A binder at this site has to cover the exposed strands of a β-sheet and an adjoining loop that carries aromatic side chains. Nonpolar surface lies among charged residues and backbone polar groups, and any polar group that is stripped of water needs a new partner. The target is a DUF1488 domain-containing protein from Oxalobacteraceae, and the binder is a helical miniprotein of 76 residues.

Target sequence: MIEYKGYRISVSALEQTWGFAFGEWNGAYRIWQTDNPEPIQGVVEGSAPSAYEAERKALRVVKFAIDDAIRRSGEHLRSALQHPDERLVF

Starting binder: SKRRLLRAAHWAVLHHMQLWSGGGPLTPEEKREFYEAYDEVYREILESDDLTREDVLRLVRRAMQAAIAEIERRKQ

Every structure and binding outcome here is predicted, and none is measured. Each round makes replacements in the parent, the best design up to that point, and is judged against it.

## Round 1: A8E and Y38W

Binder A8, on helix 1, grazes target E45, while Y38, on helix 2, rests against target W18. The variant is predicted to bind more weakly and has no reliable pose. Repulsion from E45 or crowding at W18 could be responsible.

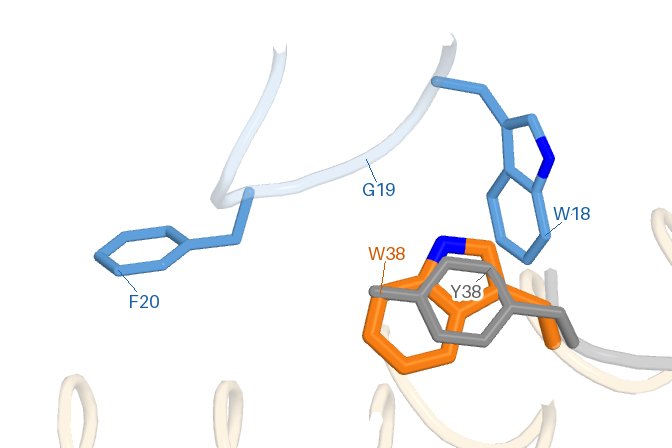
Y38W near target W18, G19 and F20, with the old side chain gray, the new one orange and target residues blue. Each close-up shows one of several predicted models, with close polar atoms joined by dashes; the text counts only contacts that most of the models share.

## Round 2: W11V and G23T

Binder W11, on helix 1, lies against target V43 and E45 and hydrogen-bonds to the V43 backbone. The binder's loop residue G23 has no steady contact. Predicted affinity is lower, and the pose is uncertain. Valine lacks both the breadth and the NH donor of an indole, a plausible cause, though G23T may contribute.

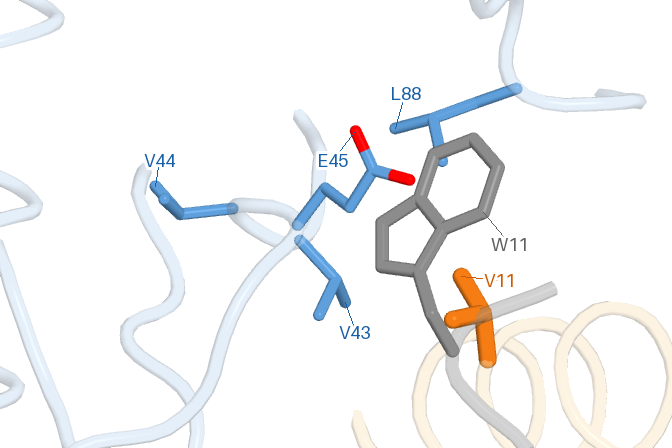
W11V beside target V43, V44 and E45.

## Round 3: R7F

On helix 1, binder R7 leans on target F20 and forms a salt bridge with E24. This single replacement is predicted to weaken binding. No dependable pose emerges, but phenylalanine cannot pair with a carboxylate, which suggests that the charge matters.

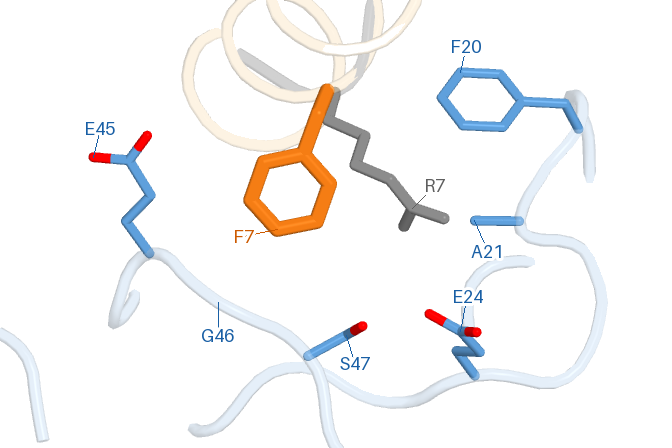
R7F laid onto the parent's pose, near target F20, E24 and S47.

## Round 4: R3G and W11H

Binder R3 brushes target F20, and W11 covers target V43 and E45. The pair is inferior by the score, with no clear placement on the target. Histidine may be too small to stand in for tryptophan, and glycine may loosen the start of helix 1.

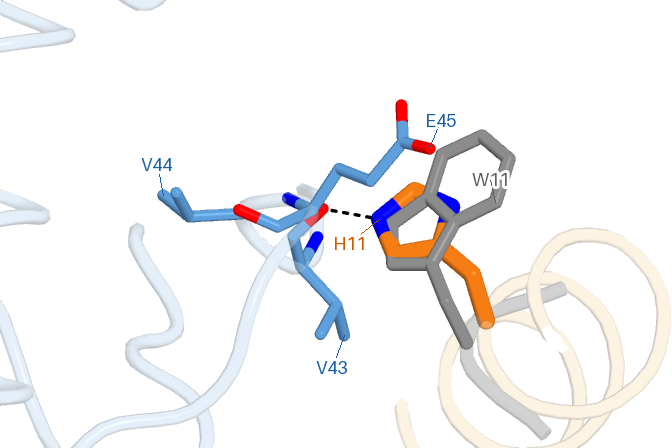
W11H beside target V43, V44 and E45.

## Round 5: L19D

Binder L19, late in helix 1, sits against target Q41. The replacement is predicted to be harmful. The complex is too uncertain to inspect, but a short, charged side chain probably pays a desolvation cost that leucine avoids.

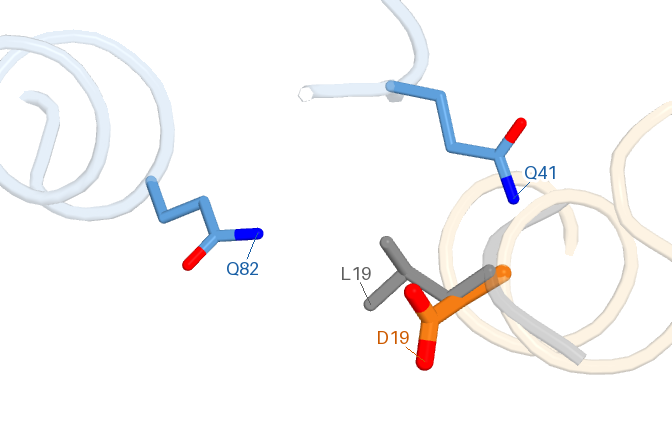
L19D with target Q41 and Q82.

## Round 6: A8E and G23S

Binder A8 only skims target E45, and binder G23 has no consistent partner. Binding is predicted to be weaker, again without a settled pose. Both variants containing A8E lose ground, which fits repulsion from E45, although neither tests it alone.

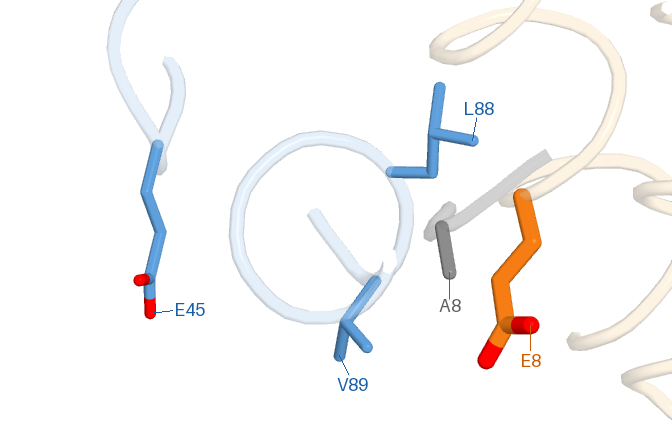
A8E near target E45, L88 and V89.

## Round 7: R7M and H10M

Binder R7 pairs with target E24 and touches F20. One turn along, H10 hydrogen-bonds to target Q16 and contacts W18. Predicted affinity is lower, and the new contacts cannot be read reliably. Methionine can reproduce neither polar interaction, and the missing salt bridge may be explanation enough.

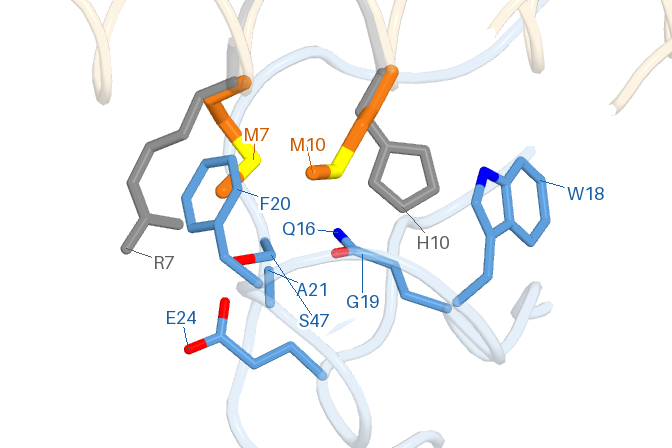
R7M and H10M laid onto the parent's pose, near target Q16, W18, F20 and E24.

## Round 8: Y38K

Binder Y38 lies against target W18. The replacement is predicted to be harmless but no improvement, so it is not kept. Lysine still contacts W18, and binder W11 and H15 pick up target P84. The lysine's methylene chain seems to serve about as well as the ring.

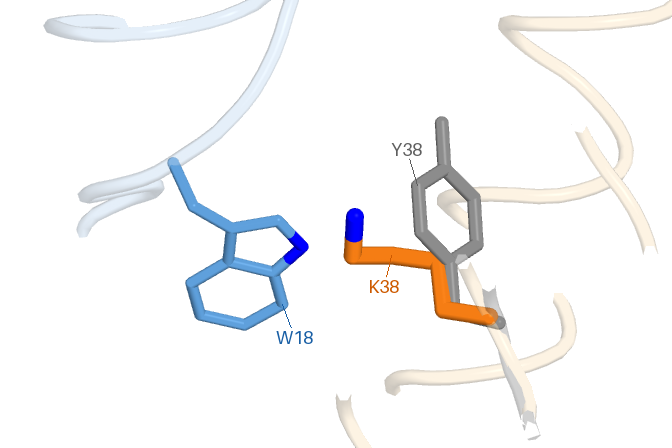
Y38K beside target W18.

## Round 9: W11R

Binder W11, with its bond to the target V43 backbone and its contacts with V43 and E45, now changes alone. The variant is predicted to bind far more weakly and finds no trustworthy pose. Arginine can donate hydrogen bonds and might complement E45, so the loss suggests that the broad, rigid indole itself matters.

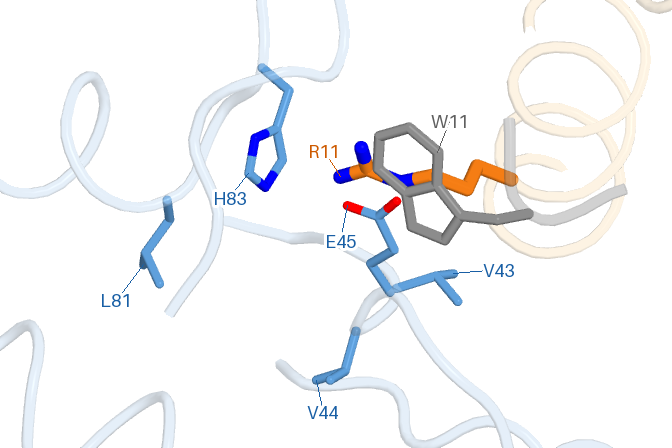
W11R among target V43, E45, L81 and H83.

## Round 10: R7I and R53E

Binder R7 forms a salt bridge with target E24, and R53, on helix 3, forms one with target E45. Together the replacements are predicted to weaken binding. The pose is unresolved, but removing one positive charge and reversing the other probably suits these glutamates poorly.

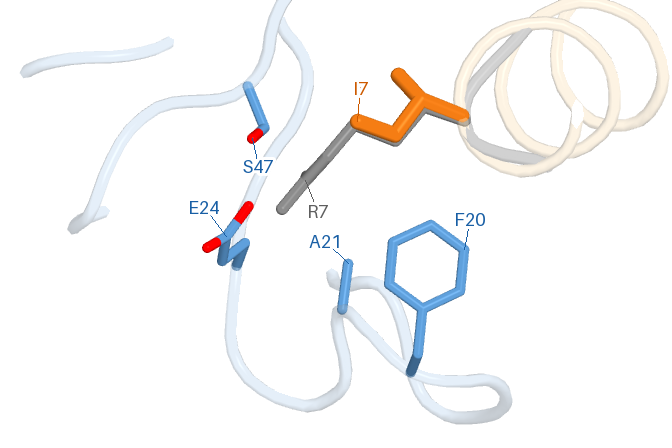
R7I laid onto the parent's pose, near target F20, A21 and E24.

## Round 11: H10D and Y38G

Binder H10 hydrogen-bonds to target Q16, and both H10 and Y38 press against target W18. The variant is predicted to bind far more tightly and becomes the parent.

D10 accepts hydrogen bonds from the backbone of target F20 and A21 and nestles against F20, while G38 hardly reaches W18. Binder D39 and the backbone of Y35 now hydrogen-bond to W18, and binder R7 to target S47. A carboxylate suits the exposed NH groups of a loop, and removing the tyrosine may let helix 2 settle around W18. The two contributions cannot be separated.

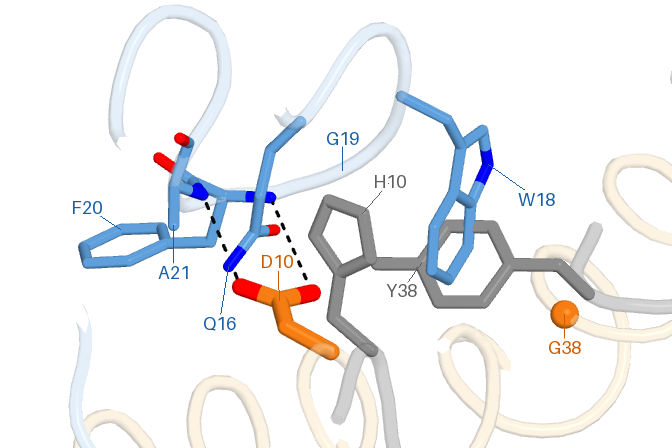
H10D and Y38G with target Q16, W18, F20 and A21.

## Round 12: H15N and G22E

Binder H15, on helix 1, touches target G42 and bonds to the V43 backbone. In the binder's loop, the G22 backbone bonds to target R30. Predicted affinity is higher, and both replacements carry forward.

N15 keeps the backbone bond, lies against V43 and adds a hydrogen bond to target Q82. E22 retains the backbone bond to R30. The compact amide may fit the strand better, or the glutamate may benefit from the nearby positive charge.

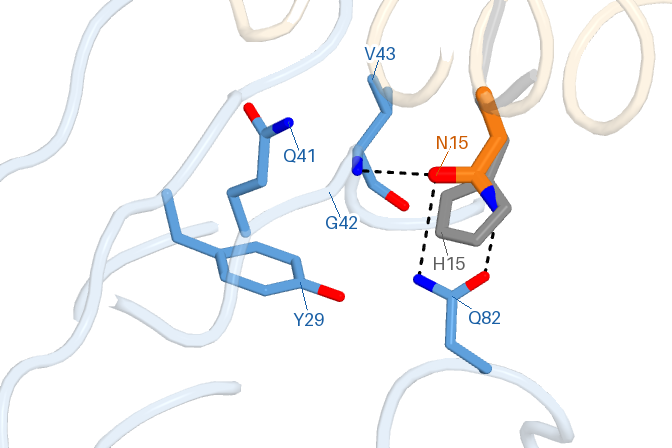
H15N near target G42, V43 and Q82.

## Round 13: L14Q and G23L

Binder L14, midway along helix 1, fits among the target's L14, Q16, N26 and V43. Binder G23 lightly touches target R30 and Q41. The variant is far inferior by the score.

Q14 still meets target L14 and N26 and hydrogen-bonds to Q16, but loses V43. Binder L23 finds no steady partner, and E22 trades its bond to target R30 for contact with Q41. A polar amide in a sheltered position and a loop disturbed by losing glycine are both plausible causes.

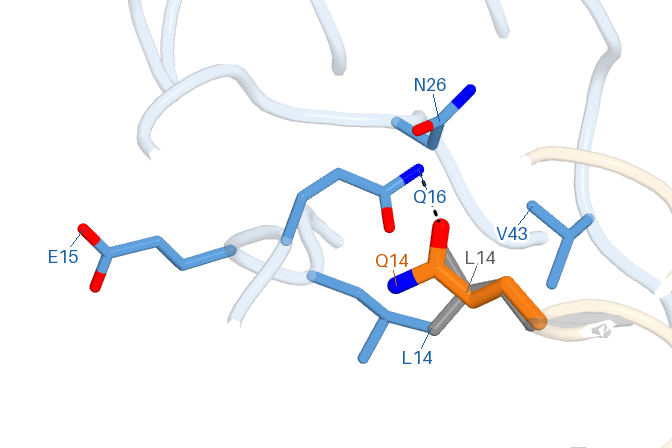
Binder L14Q among target L14, Q16, N26 and V43.

## Round 14: G38M and D39I

On helix 2, binder G38 is in marginal contact with target W18, and D39 hydrogen-bonds to it. Predicted affinity is much lower, and no convincing pose remains. Isoleucine cannot supply the side-chain bond, and methionine may refill space that W18 needs in this arrangement.

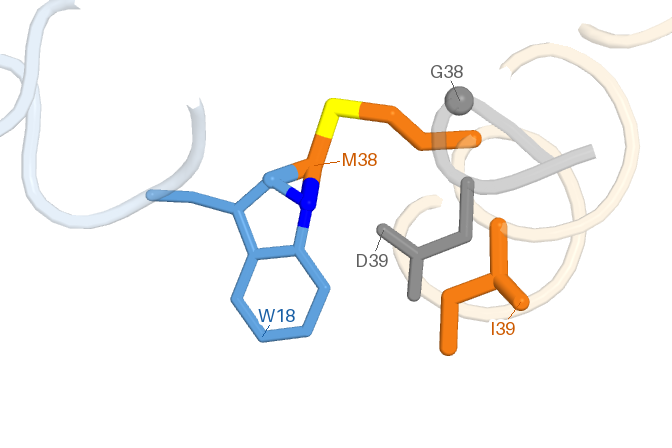
G38M and D39I beside target W18.

## Round 15: R3W and Y42F

In this parent, binder R3 rests on target F20. Y42, on helix 2, lies along target W18, G19 and F20 and bonds to the F20 backbone. The pair is predicted to be very harmful.

Both new rings keep the packing, but F42 has no hydroxyl for the backbone bond. Binder D10 shifts contact from target A21 to G19, and binder Y35 loses a hydrogen bond to target T17. The hydroxyl may hold this loop in register, although an effect of R3W cannot be excluded.

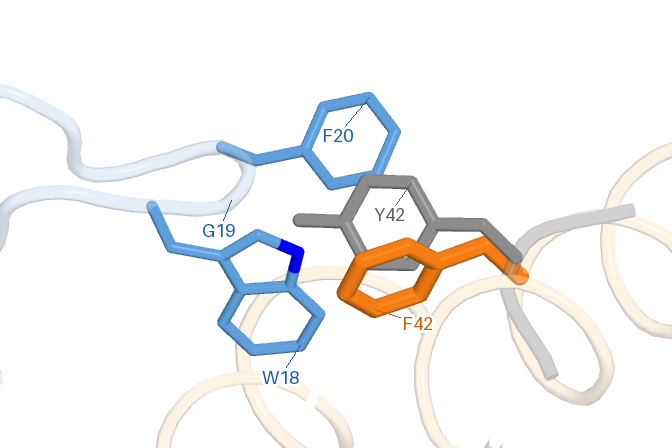
Y42F against target W18, G19 and F20.

## Round 16: E22K and D39Y

Binder E22 bonds through its backbone to target R30, and binder D39 bonds to target W18. The variant is predicted to bind more weakly. K22 preserves the backbone bond, while Y39 offers W18 only packing. The cost may come from the lost hydrogen bond, from a positive charge near R30, or from both.

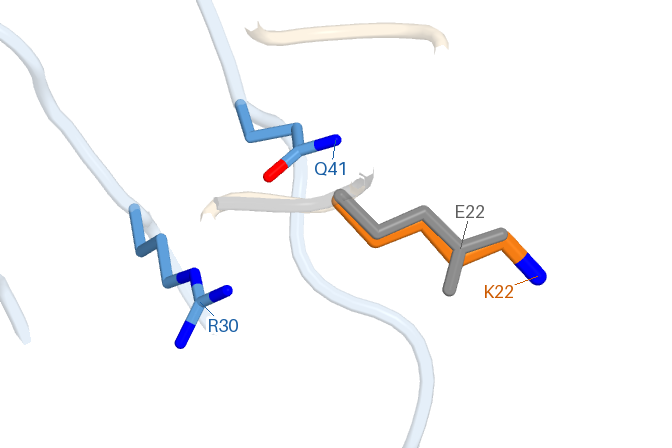
E22K near target R30 and Q41.

## Round 17: D10L and E22N

Binder D10 touches target F20 and A21 and bonds to their backbone, while the E22 backbone holds target R30. The replacements are predicted to weaken binding.

L10 retains only contact with F20. N22 keeps the R30 bond and adds one to target Q41. Binder E36 and D39 move against W18, but binder R3, V13 and L14 lose target F20, W18 and L14, respectively. Leucine probably leaves the loop's NH groups unsatisfied, though the charge lost at binder position 22 may also count.

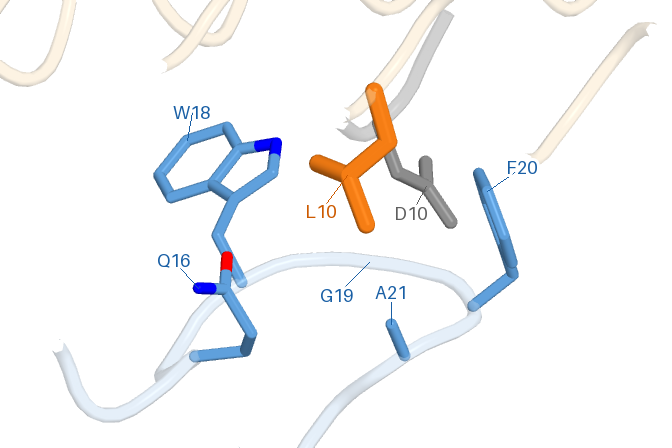
D10L near target W18, G19, F20 and A21.

## Round 18: Q18Y

Binder Q18, on helix 1, contacts target L14 and V43. This replacement is predicted to strengthen binding and is kept. Y18 holds both contacts and extends to target A28 and G42. The gain belongs to this change alone, probably because a flat ring covers the shallow surface left by these small residues.

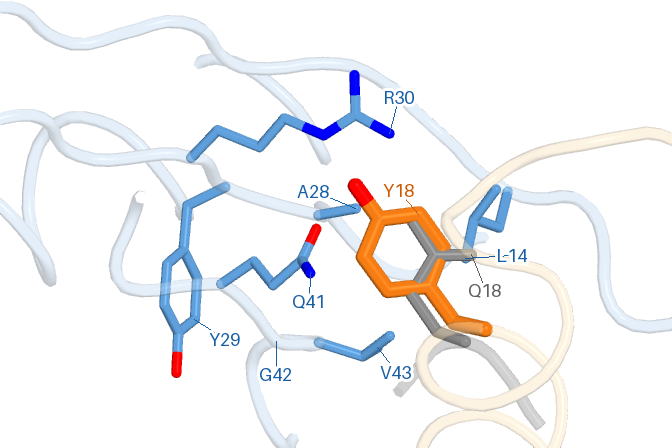
Q18Y over target L14, A28, G42 and V43.

## What the predictions favor

The best design comes from round 18 and carries H10D, H15N, Q18Y, G22E and Y38G. It is predicted to bind far more tightly than the start, with a confidently modelled interface.

Final binder: SKRRLLRAADWAVLNHMYLWSEGGPLTPEEKREFYEAGDEVYREILESDDLTREDVLRLVRRAMQAAIAEIERRKQ

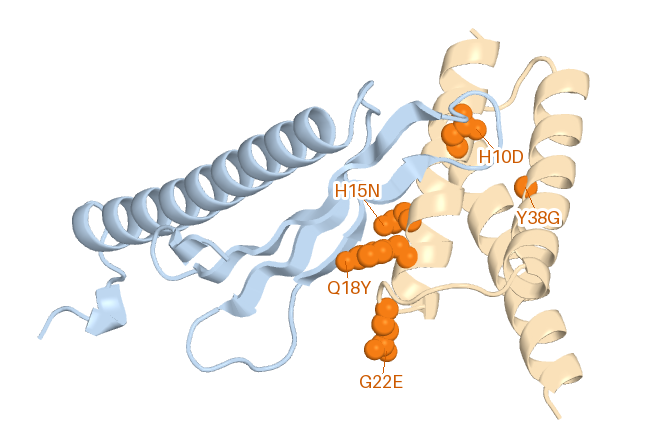
The whole final complex, with the target pale blue, the binder pale orange and side chains that differ from the start as orange spheres.

Over the strands around target V43, the predictions favor broad nonpolar coverage from binder helix 1: tryptophan at 11, leucine at 14 and tyrosine at 18, with leucine at 19 against target Q41. Binder W11 and N15 also satisfy the V43 backbone.

At the target loop from T17 to A21, they favor hydrogen bonding alongside packing. Binder D10 and Y42 engage the loop's backbone, Y35 bonds to T17, and D39 bonds to W18, with V13 against that ring and G38 apparently leaving it room. Around the rim, they favor binder arginines at 7 and 53 opposite target E24 and E45, and possibly an acid at 22 near target R30.

The clearest changes to avoid are replacing binder W11, removing the charge of R7 and putting an acid at 19, each supported by a single replacement. Paired replacements argue more tentatively against an acid at 8, a polar residue at 14, and exchanging the hydrogen-bonding groups at 10, 39 and 42 for side chains that only add nonpolar contact.